# A helical minibinder against a hemerythrin-like protein

The starting design was a 94-residue minibinder that laid two helices against a mostly helical face of its target, a hemerythrin-like domain-containing protein from Synechococcales. Every structure and binding effect described here was computed, not measured.

Target sequence: MSTASLAPPLGLLPLEWPRQEALLERQHDRLEALLADLVDRHCRSVQECSGLELEAETRDCMRLLRGLRLHLRLEERWLAQRGCLCPGHRGAHRDAAELASSGWQLSATQRAARLPWLMDLQQWFHGHRRGPDAIAYARAATSSSTSISSL

Starting binder: DDDDDDEDKRILKNVFRELVRFQREHPQVSEAALVELFRFFFRFYRLMRRLIRIRRFAKAFGDKKGAKKVRKLMKKVYKRFMKRLKKRMKRLLR

In silico complex, binder last:
């Protein structure tokens, strides 16, 4: 389309900005799906599960935590670059990450405790995505629509 | 200070260990009842972690009175929770 770089990125980030938002929203989708899946799986009685299924639950909980931490870090970086990360939003991320990590450390070997931990995290993530994230992403999109590239 | 925060976290871990001991000592208690007991614990856990953070902010602002009030509230919350926890555990053993 443009014969020259659109130059609003005084680096390379604005040329990749729509891909960054799309990647973050895909991470939202994957994390919500993984949370829903893990909640459903932990609702089964332990007697209904094979040892391999229980090992997979543990690994998938660890994968959930890694994915959440990565997602929050990338989201903060992108929103900060767009001027759309308020201290309250950053604080909510810190609180949620700390609670998720410490709750896992307590409950990792106690499956009956894992379910409330997963449900709490699911409830937080659902609300956070549809509240603070939705507001911040809309503001970030507005900033992008006023860039020189929209001319 | 750091010693207070470490003691509070140790208290939370000890309460969780009591629930784990209860589970181990009473295998006749259903999985659903245990999930509800841990759910009750996590409500307490979230509240206490929030109070620890509020106390830490009060100290950072130099608000010693506020930090002391939060510590008193945390002790009250702990006592009430332990009373209710013991009551719930007794009901599950009937």
């Amino acid at each position: 389309m443009s014969t020259a770089s659109l130059a609003p990125p005084l680096g390379l980030l604005p040329l990749e900005w729509p891909r960054q938002e799309a990647l973050l929203e895909r991470q939202h989708d994957r994390l919500e799906a993984l949370l829903a899946d893990l909640v459903d799986r932990h609702c089964r009685s332990v007697q209904e599960c094979s040892g391999l299924e229980l090992e997979a639950e543990t690994r998938d909980c660890m994968r959930l935590l890694r994915g959440l931490r990565l997602h929050l870090r990338l989201e903060e970086r992108w929103l900060a670059q767009r001027g759309c990360l308020c201290p309250g939003h950053r604080g909510a991320h810190r609180d949620a990450a700390e609670l998720a990590s410490s709750g896992w450390q307590l409950s990792a070997t106690q499956r009956a405790a894992r379910l409330p931990w997963l449900m709490d995290l699911q409830q937080w993530f659902h609300g956070h995505r549809r509240g603070p994230d939705a507001i911040a992403y809309a503001r970030a999109a507005t900033s992008s629509s006023t860039s020189i590239s929209s001319l | 200070d750091d010693d207070d925060d470490d003691e509070d976290k140790r208290i939370l871990k000890n309460v969780f260990r009591e629930l784990v001991r209860f589970q181990r000592e009473h295998p006749q208690v259903s999985e659903a009842a245990l999930v509800e007991l841990f759910r009750f614990f996590f409500r307490f856990y979230r509240l206490m972690r929030r109070l620890i953070r509020i106390r830490r902010f009060a100290k950072a602002f130099g608000d010693k009175k506020g930090a002391k009030k939060v510590r008193k509230l945390m002790k009250k919350v702990y006592k009430r929770f332990m009373k209710r926890l013991k009551k719930r555990m007794k009901r599950l053993l009937r």

Binder helix 2 made most of the contacts. Its V35, F38 and F42 covered a nonpolar target patch around A112, A113 and P116, while its R46 and R53 formed salt bridges with target D120 and D95. From helix 1, F16 and V20 lay over the target's L106 to Q110 stretch.

Each mutant was made from the best design so far, called the template. Substituted residues always belong to the binder.

## Along helix 2

The first mutant combined F38→M and R46→Y. F38 had rested on target A112 and A113, while R46 had touched target L99 and paired with D120. The result was a large predicted loss. No reliable bound arrangement emerged, so the missing ring, the missing salt bridge or both could have been responsible.

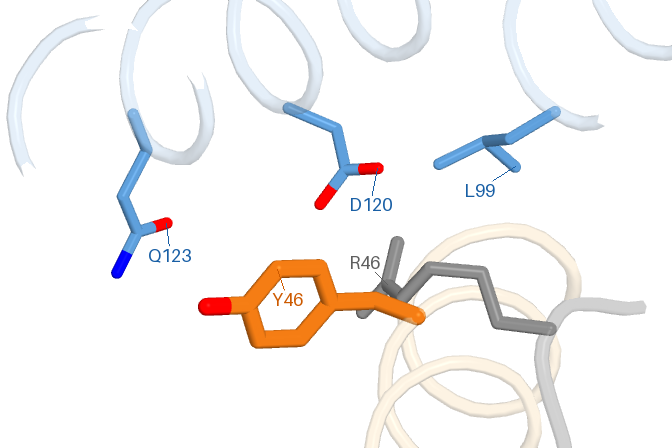
R46→Y beside target L99, D120 and Q123, with the old side chain gray, the new one orange and target residues blue. Dashes in these pictures mark polar contacts in a single prediction; the text goes by what most predictions agree on, which may be fewer bonds.

Next came R39→Q and R53→M, replacing one arginine that lay across target P116 and M119 and another that paired with D95. Predicted binding was reduced. Q39 kept only P116, and M53 merely grazed target D95 and E98. Less nonpolar coverage and the broken charge pair were both plausible costs.

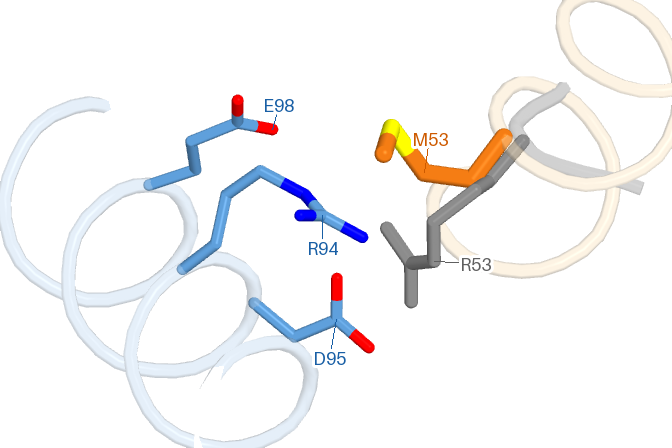
R53→M near target R94, D95 and E98.

V35→I and R49→L changed a valine touching target A112, L115 and P116 and an arginine touching target L99. Predicted binding was essentially unchanged. I35 lacked the A112 contact, and L49 moved to target E98. Binder K9 gained a salt bridge to E98 while binder E31 lost one to target R111, so the changes may have cancelled.

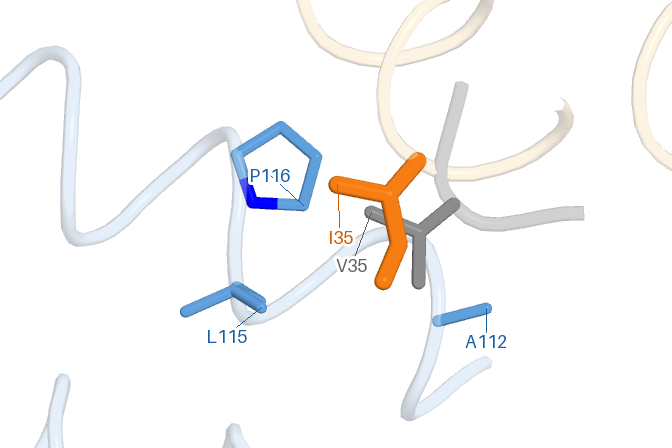
V35→I beside target A112, L115 and P116.

V35→I was then paired with F38→Y, at neighboring positions that together covered target A112, A113, L115 and P116. This mutant was a better predicted binder and became the template. Both residues kept their partners. Slightly larger side chains may have filled the patch more snugly, though neither substitution was tested alone.

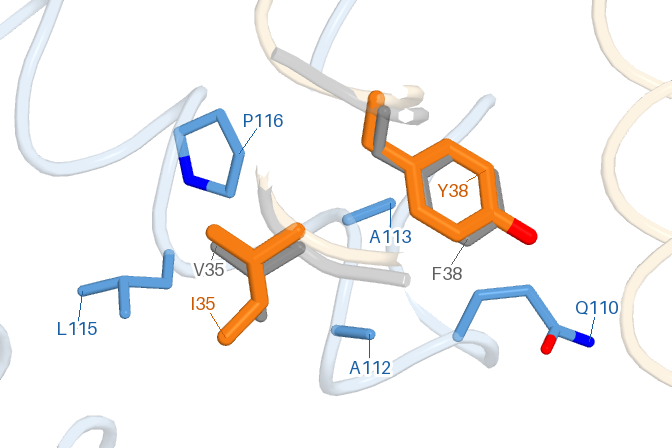
V35→I and F38→Y with target Q110, A112, A113, L115 and P116.

In this template, R49 touched target L99 and paired with E98, whereas F57 had no lasting target contact. The combination of R49→L and F57→D was computed to be favorable and was carried forward. L49 lay against E98, binder K9 took over the salt bridge, and D57 only brushed target R94. A similar arrangement at E98 had accompanied R49→L earlier without a gain, so the contacts did not fully explain this result.

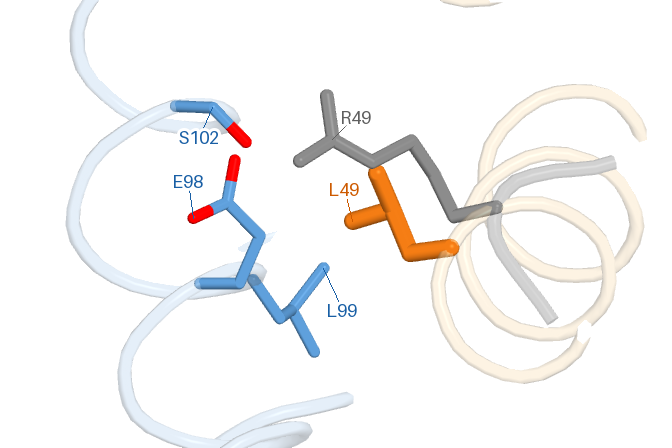
R49→L near target E98, L99 and S102.

I35→W and R39→M altered two residues that shared target P116, with I35 also reaching A112 and L115, and R39 reaching M119. The pair was predicted to be harmful. W35 traded A112 for M119, and M39 held only P116. The bulky indole may have fitted this patch less well than isoleucine.

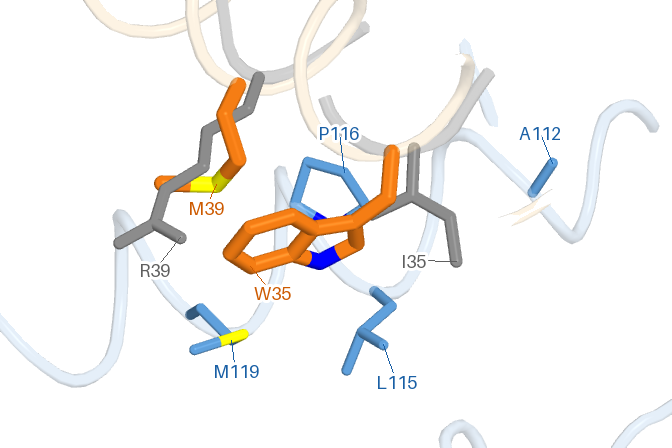
I35→W and R39→M with target A112, L115, P116 and M119.

## Helix 1 and the surface around target L106

V20→A shortened a residue touching target Q110, and R53→K replaced the arginine spanning target G91, R94 and D95. A predicted loss followed. A20 still touched Q110, and K53 kept the D95 salt bridge but lost G91 and R94. Arginine's reach and broad tip may therefore have mattered beyond its charge, although the smaller alanine could also have contributed.

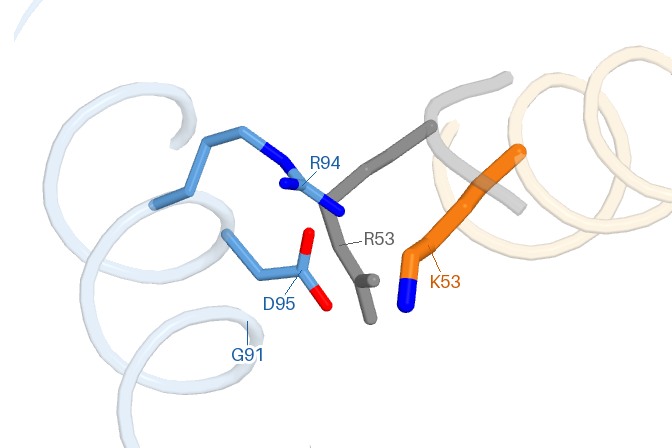
R53→K beside target G91, R94 and D95.

F16→S and V20→Q replaced a ring lying on target L106, S107 and A113 and the valine beside Q110. Predicted binding was sharply reduced. Both new residues hydrogen-bonded to the L106 backbone, but S16 reached neither S107 nor A113. Binder F41 also left L106, and binder K9 lost its salt bridge. Polar groups must shed water to bind, and the new hydrogen bonds apparently could not make up for the lost packing.

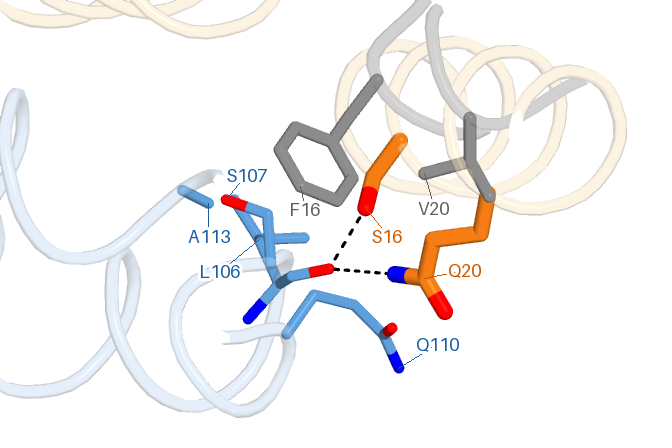
F16→S and V20→Q with target L106, S107, Q110 and A113.

Binder K9 paired with target E98, while Q23 only skimmed target Q110 and A112. Introducing K9→Q and Q23→M made a much poorer predicted binder. Q9 hardly reached E98, M23 found no steady partner, and binder R53 sat close to the like-charged target R94. The lost salt bridge was a likely contributor, though its effect was not isolated.

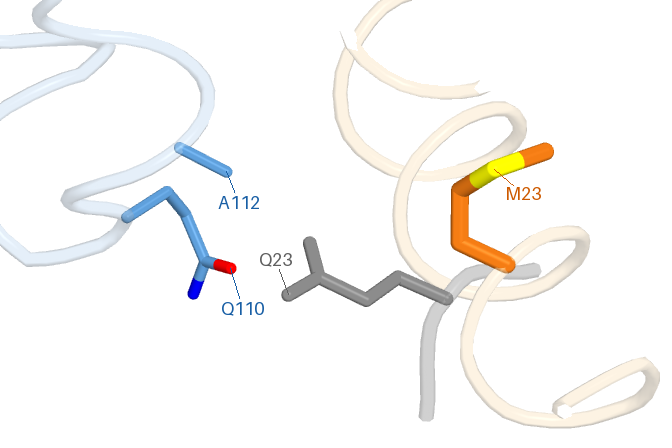
Q23→M near target Q110 and A112.

Another mutant joined I35→F, over target A112, L115 and P116, with Y45→I, where tyrosine had touched target L99 and L106 and hydrogen-bonded to S102. It was computed to be strongly unfavorable. F35 exchanged A112 for M119, as tryptophan had, and I45 retained only L106. Position 35 seemed ill suited to rings, while isoleucine at 45 offered neither tyrosine's length nor its hydroxyl.

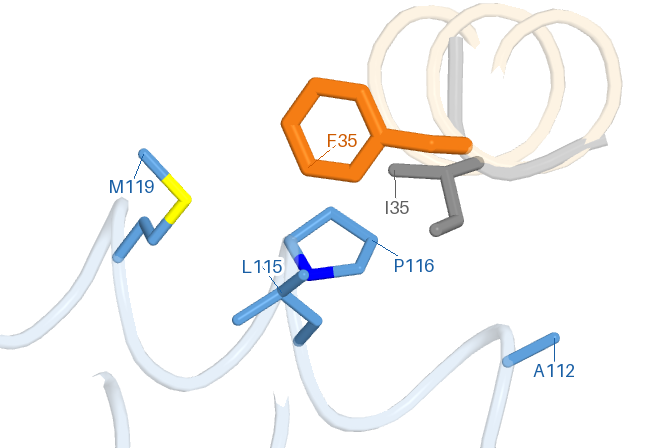
I35→F with target A112, L115, P116 and M119.

K13→F and Y38→F changed a lysine resting on target L106 and the tyrosine over target A112 and A113. Together they were predicted to be harmless but no better, so the template stayed. F13 added target Q105, and F38 added target P116. The tyrosine hydroxyl appeared dispensable, unless F13 compensated for its removal.

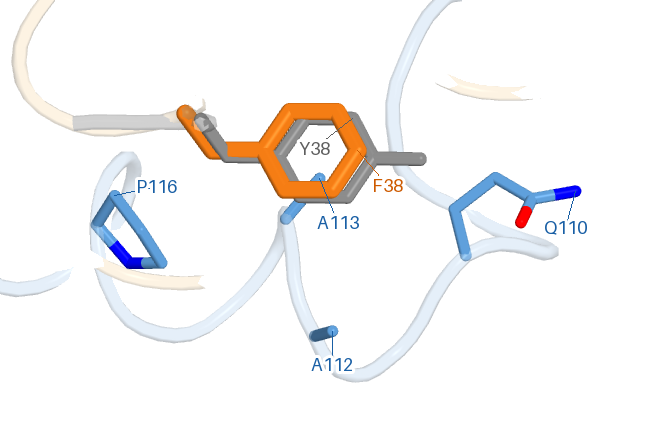
Y38→F beside target Q110, A112, A113 and P116.

## From target P116 to the acidic residues

R39→L replaced the arginine lying across target P116 and M119, and F40→L changed a residue with no steady target contact. Predicted binding was improved, and both entered the template. L39 kept both partners, and L40 remained off the interface. Nearby packing shifted, with binder Y38 gaining P116 and binder I35 losing target L115. Leucine plausibly covered proline and methionine without the cost of burying a charge, though an indirect effect of L40 remained possible.

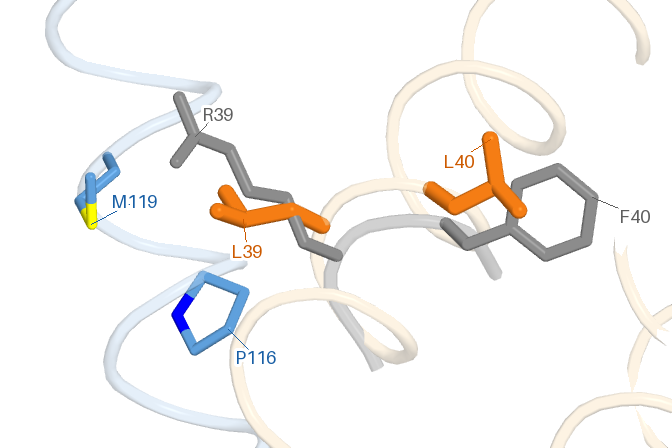
R39→L and F40→L with target P116 and M119.

F42→I was combined with R43→Q. F42 had nestled against target G103, P116 and W117, whereas R43 had no regular target partner. The predicted loss was large, and the mutant could not be placed on the target with confidence. Glycine leaves room that a ring can fill, and the shorter, branched isoleucine probably filled it poorly, but a role for R43 could not be excluded.

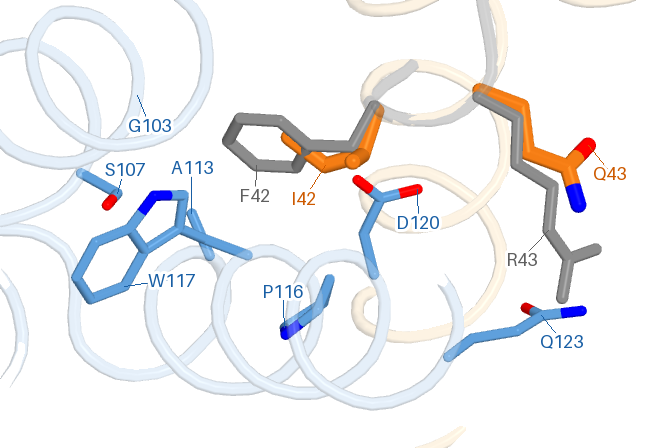
F42→I and R43→Q, laid onto the template's pose, with target G103, S107, A113, P116, W117, D120 and Q123.

L39→F enlarged the residue on target P116 and M119, while R53→A removed an arginine that paired with target D95 and hydrogen-bonded to the G91 backbone. This combination was predicted to be very harmful. F39 kept leucine's partners, but A53 scarcely reached target R94 and D95, pointing to the missing arginine as the likelier cause.

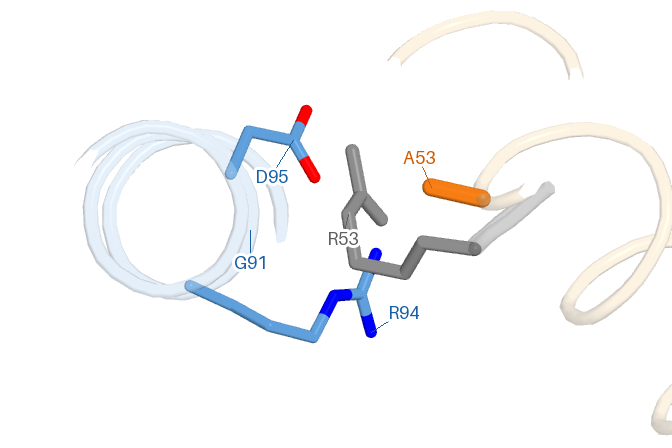
R53→A near target G91, R94 and D95.

K9→H and F16→R changed the partner of target E98 and the ring over target L106, S107 and A113. The mutant was a poorer predicted binder. H9 made a hydrogen bond in place of the salt bridge, and R16 touched only L106. As in the earlier mutants at these positions, weaker charge pairing and reduced nonpolar coverage were reasonable explanations.

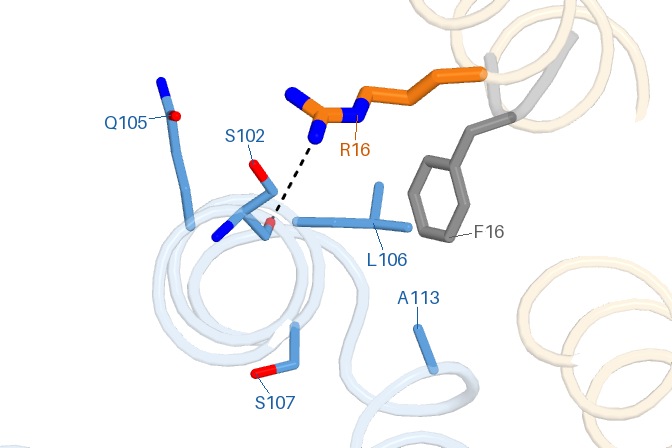
F16→R with target S102, Q105, L106, S107 and A113.

L39→I and R53→Q replaced the leucine on target P116 and M119 and the arginine holding target G91 and D95. Predicted binding was greatly reduced. I39 lost M119, and Q53 touched only target R94. Neutral glutamine could not preserve the salt bridge, and isoleucine's different branching may have added to the cost.

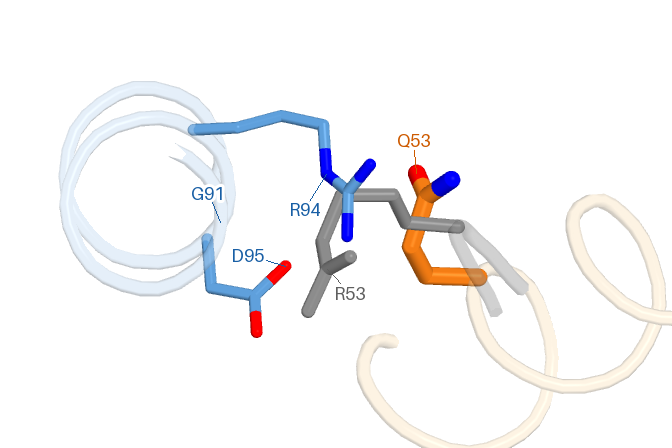
R53→Q beside target G91, R94 and D95.

## The whole interface

The best design carried V35→I, F38→Y, R39→L, F40→L, R49→L and F57→D. It was a far better predicted binder than the starting design, with a confidently modelled interface.

Final binder: DDDDDDEDKRILKNVFRELVRFQREHPQVSEAALIELYLLFFRFYRLMLRLIRIRRDAKAFGDKKGAKKVRKLMKKVYKRFMKRLKKRMKRLLR

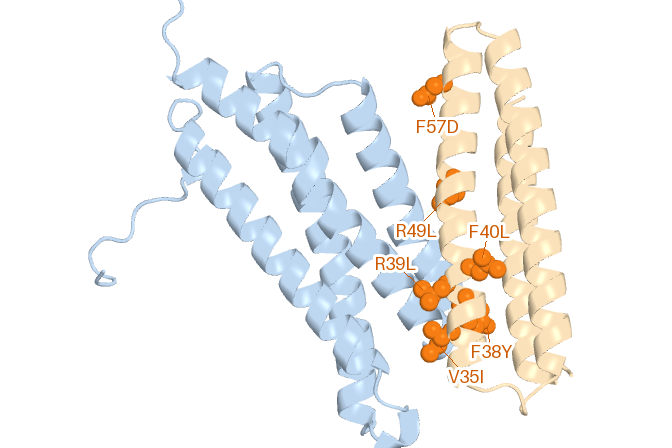
The final complex, with the target pale blue, the binder pale orange and side chains that differ from the start as orange spheres.

Because substitutions came in pairs, preferences at single positions remained inferences. The predictions favored a nonpolar center, with aromatic binder residues at 16, 38, 42 and 45 covering the target around G103, L106, A113 and P116, and binder Y45 also hydrogen-bonding to target S102. Medium aliphatic side chains suited the flanks: isoleucine at binder position 35 and leucine at 39 and 49.

Opposite the target's acidic residues, the predictions favored positive charges: binder K9 for E98, R46 for D120 and especially R53 for D95, where every mutant lacking arginine fared worse. They argued against large rings at binder position 35, polar replacements at 16, loss of the rings at 38, 42 or 45, and neutralizing any of those three charges.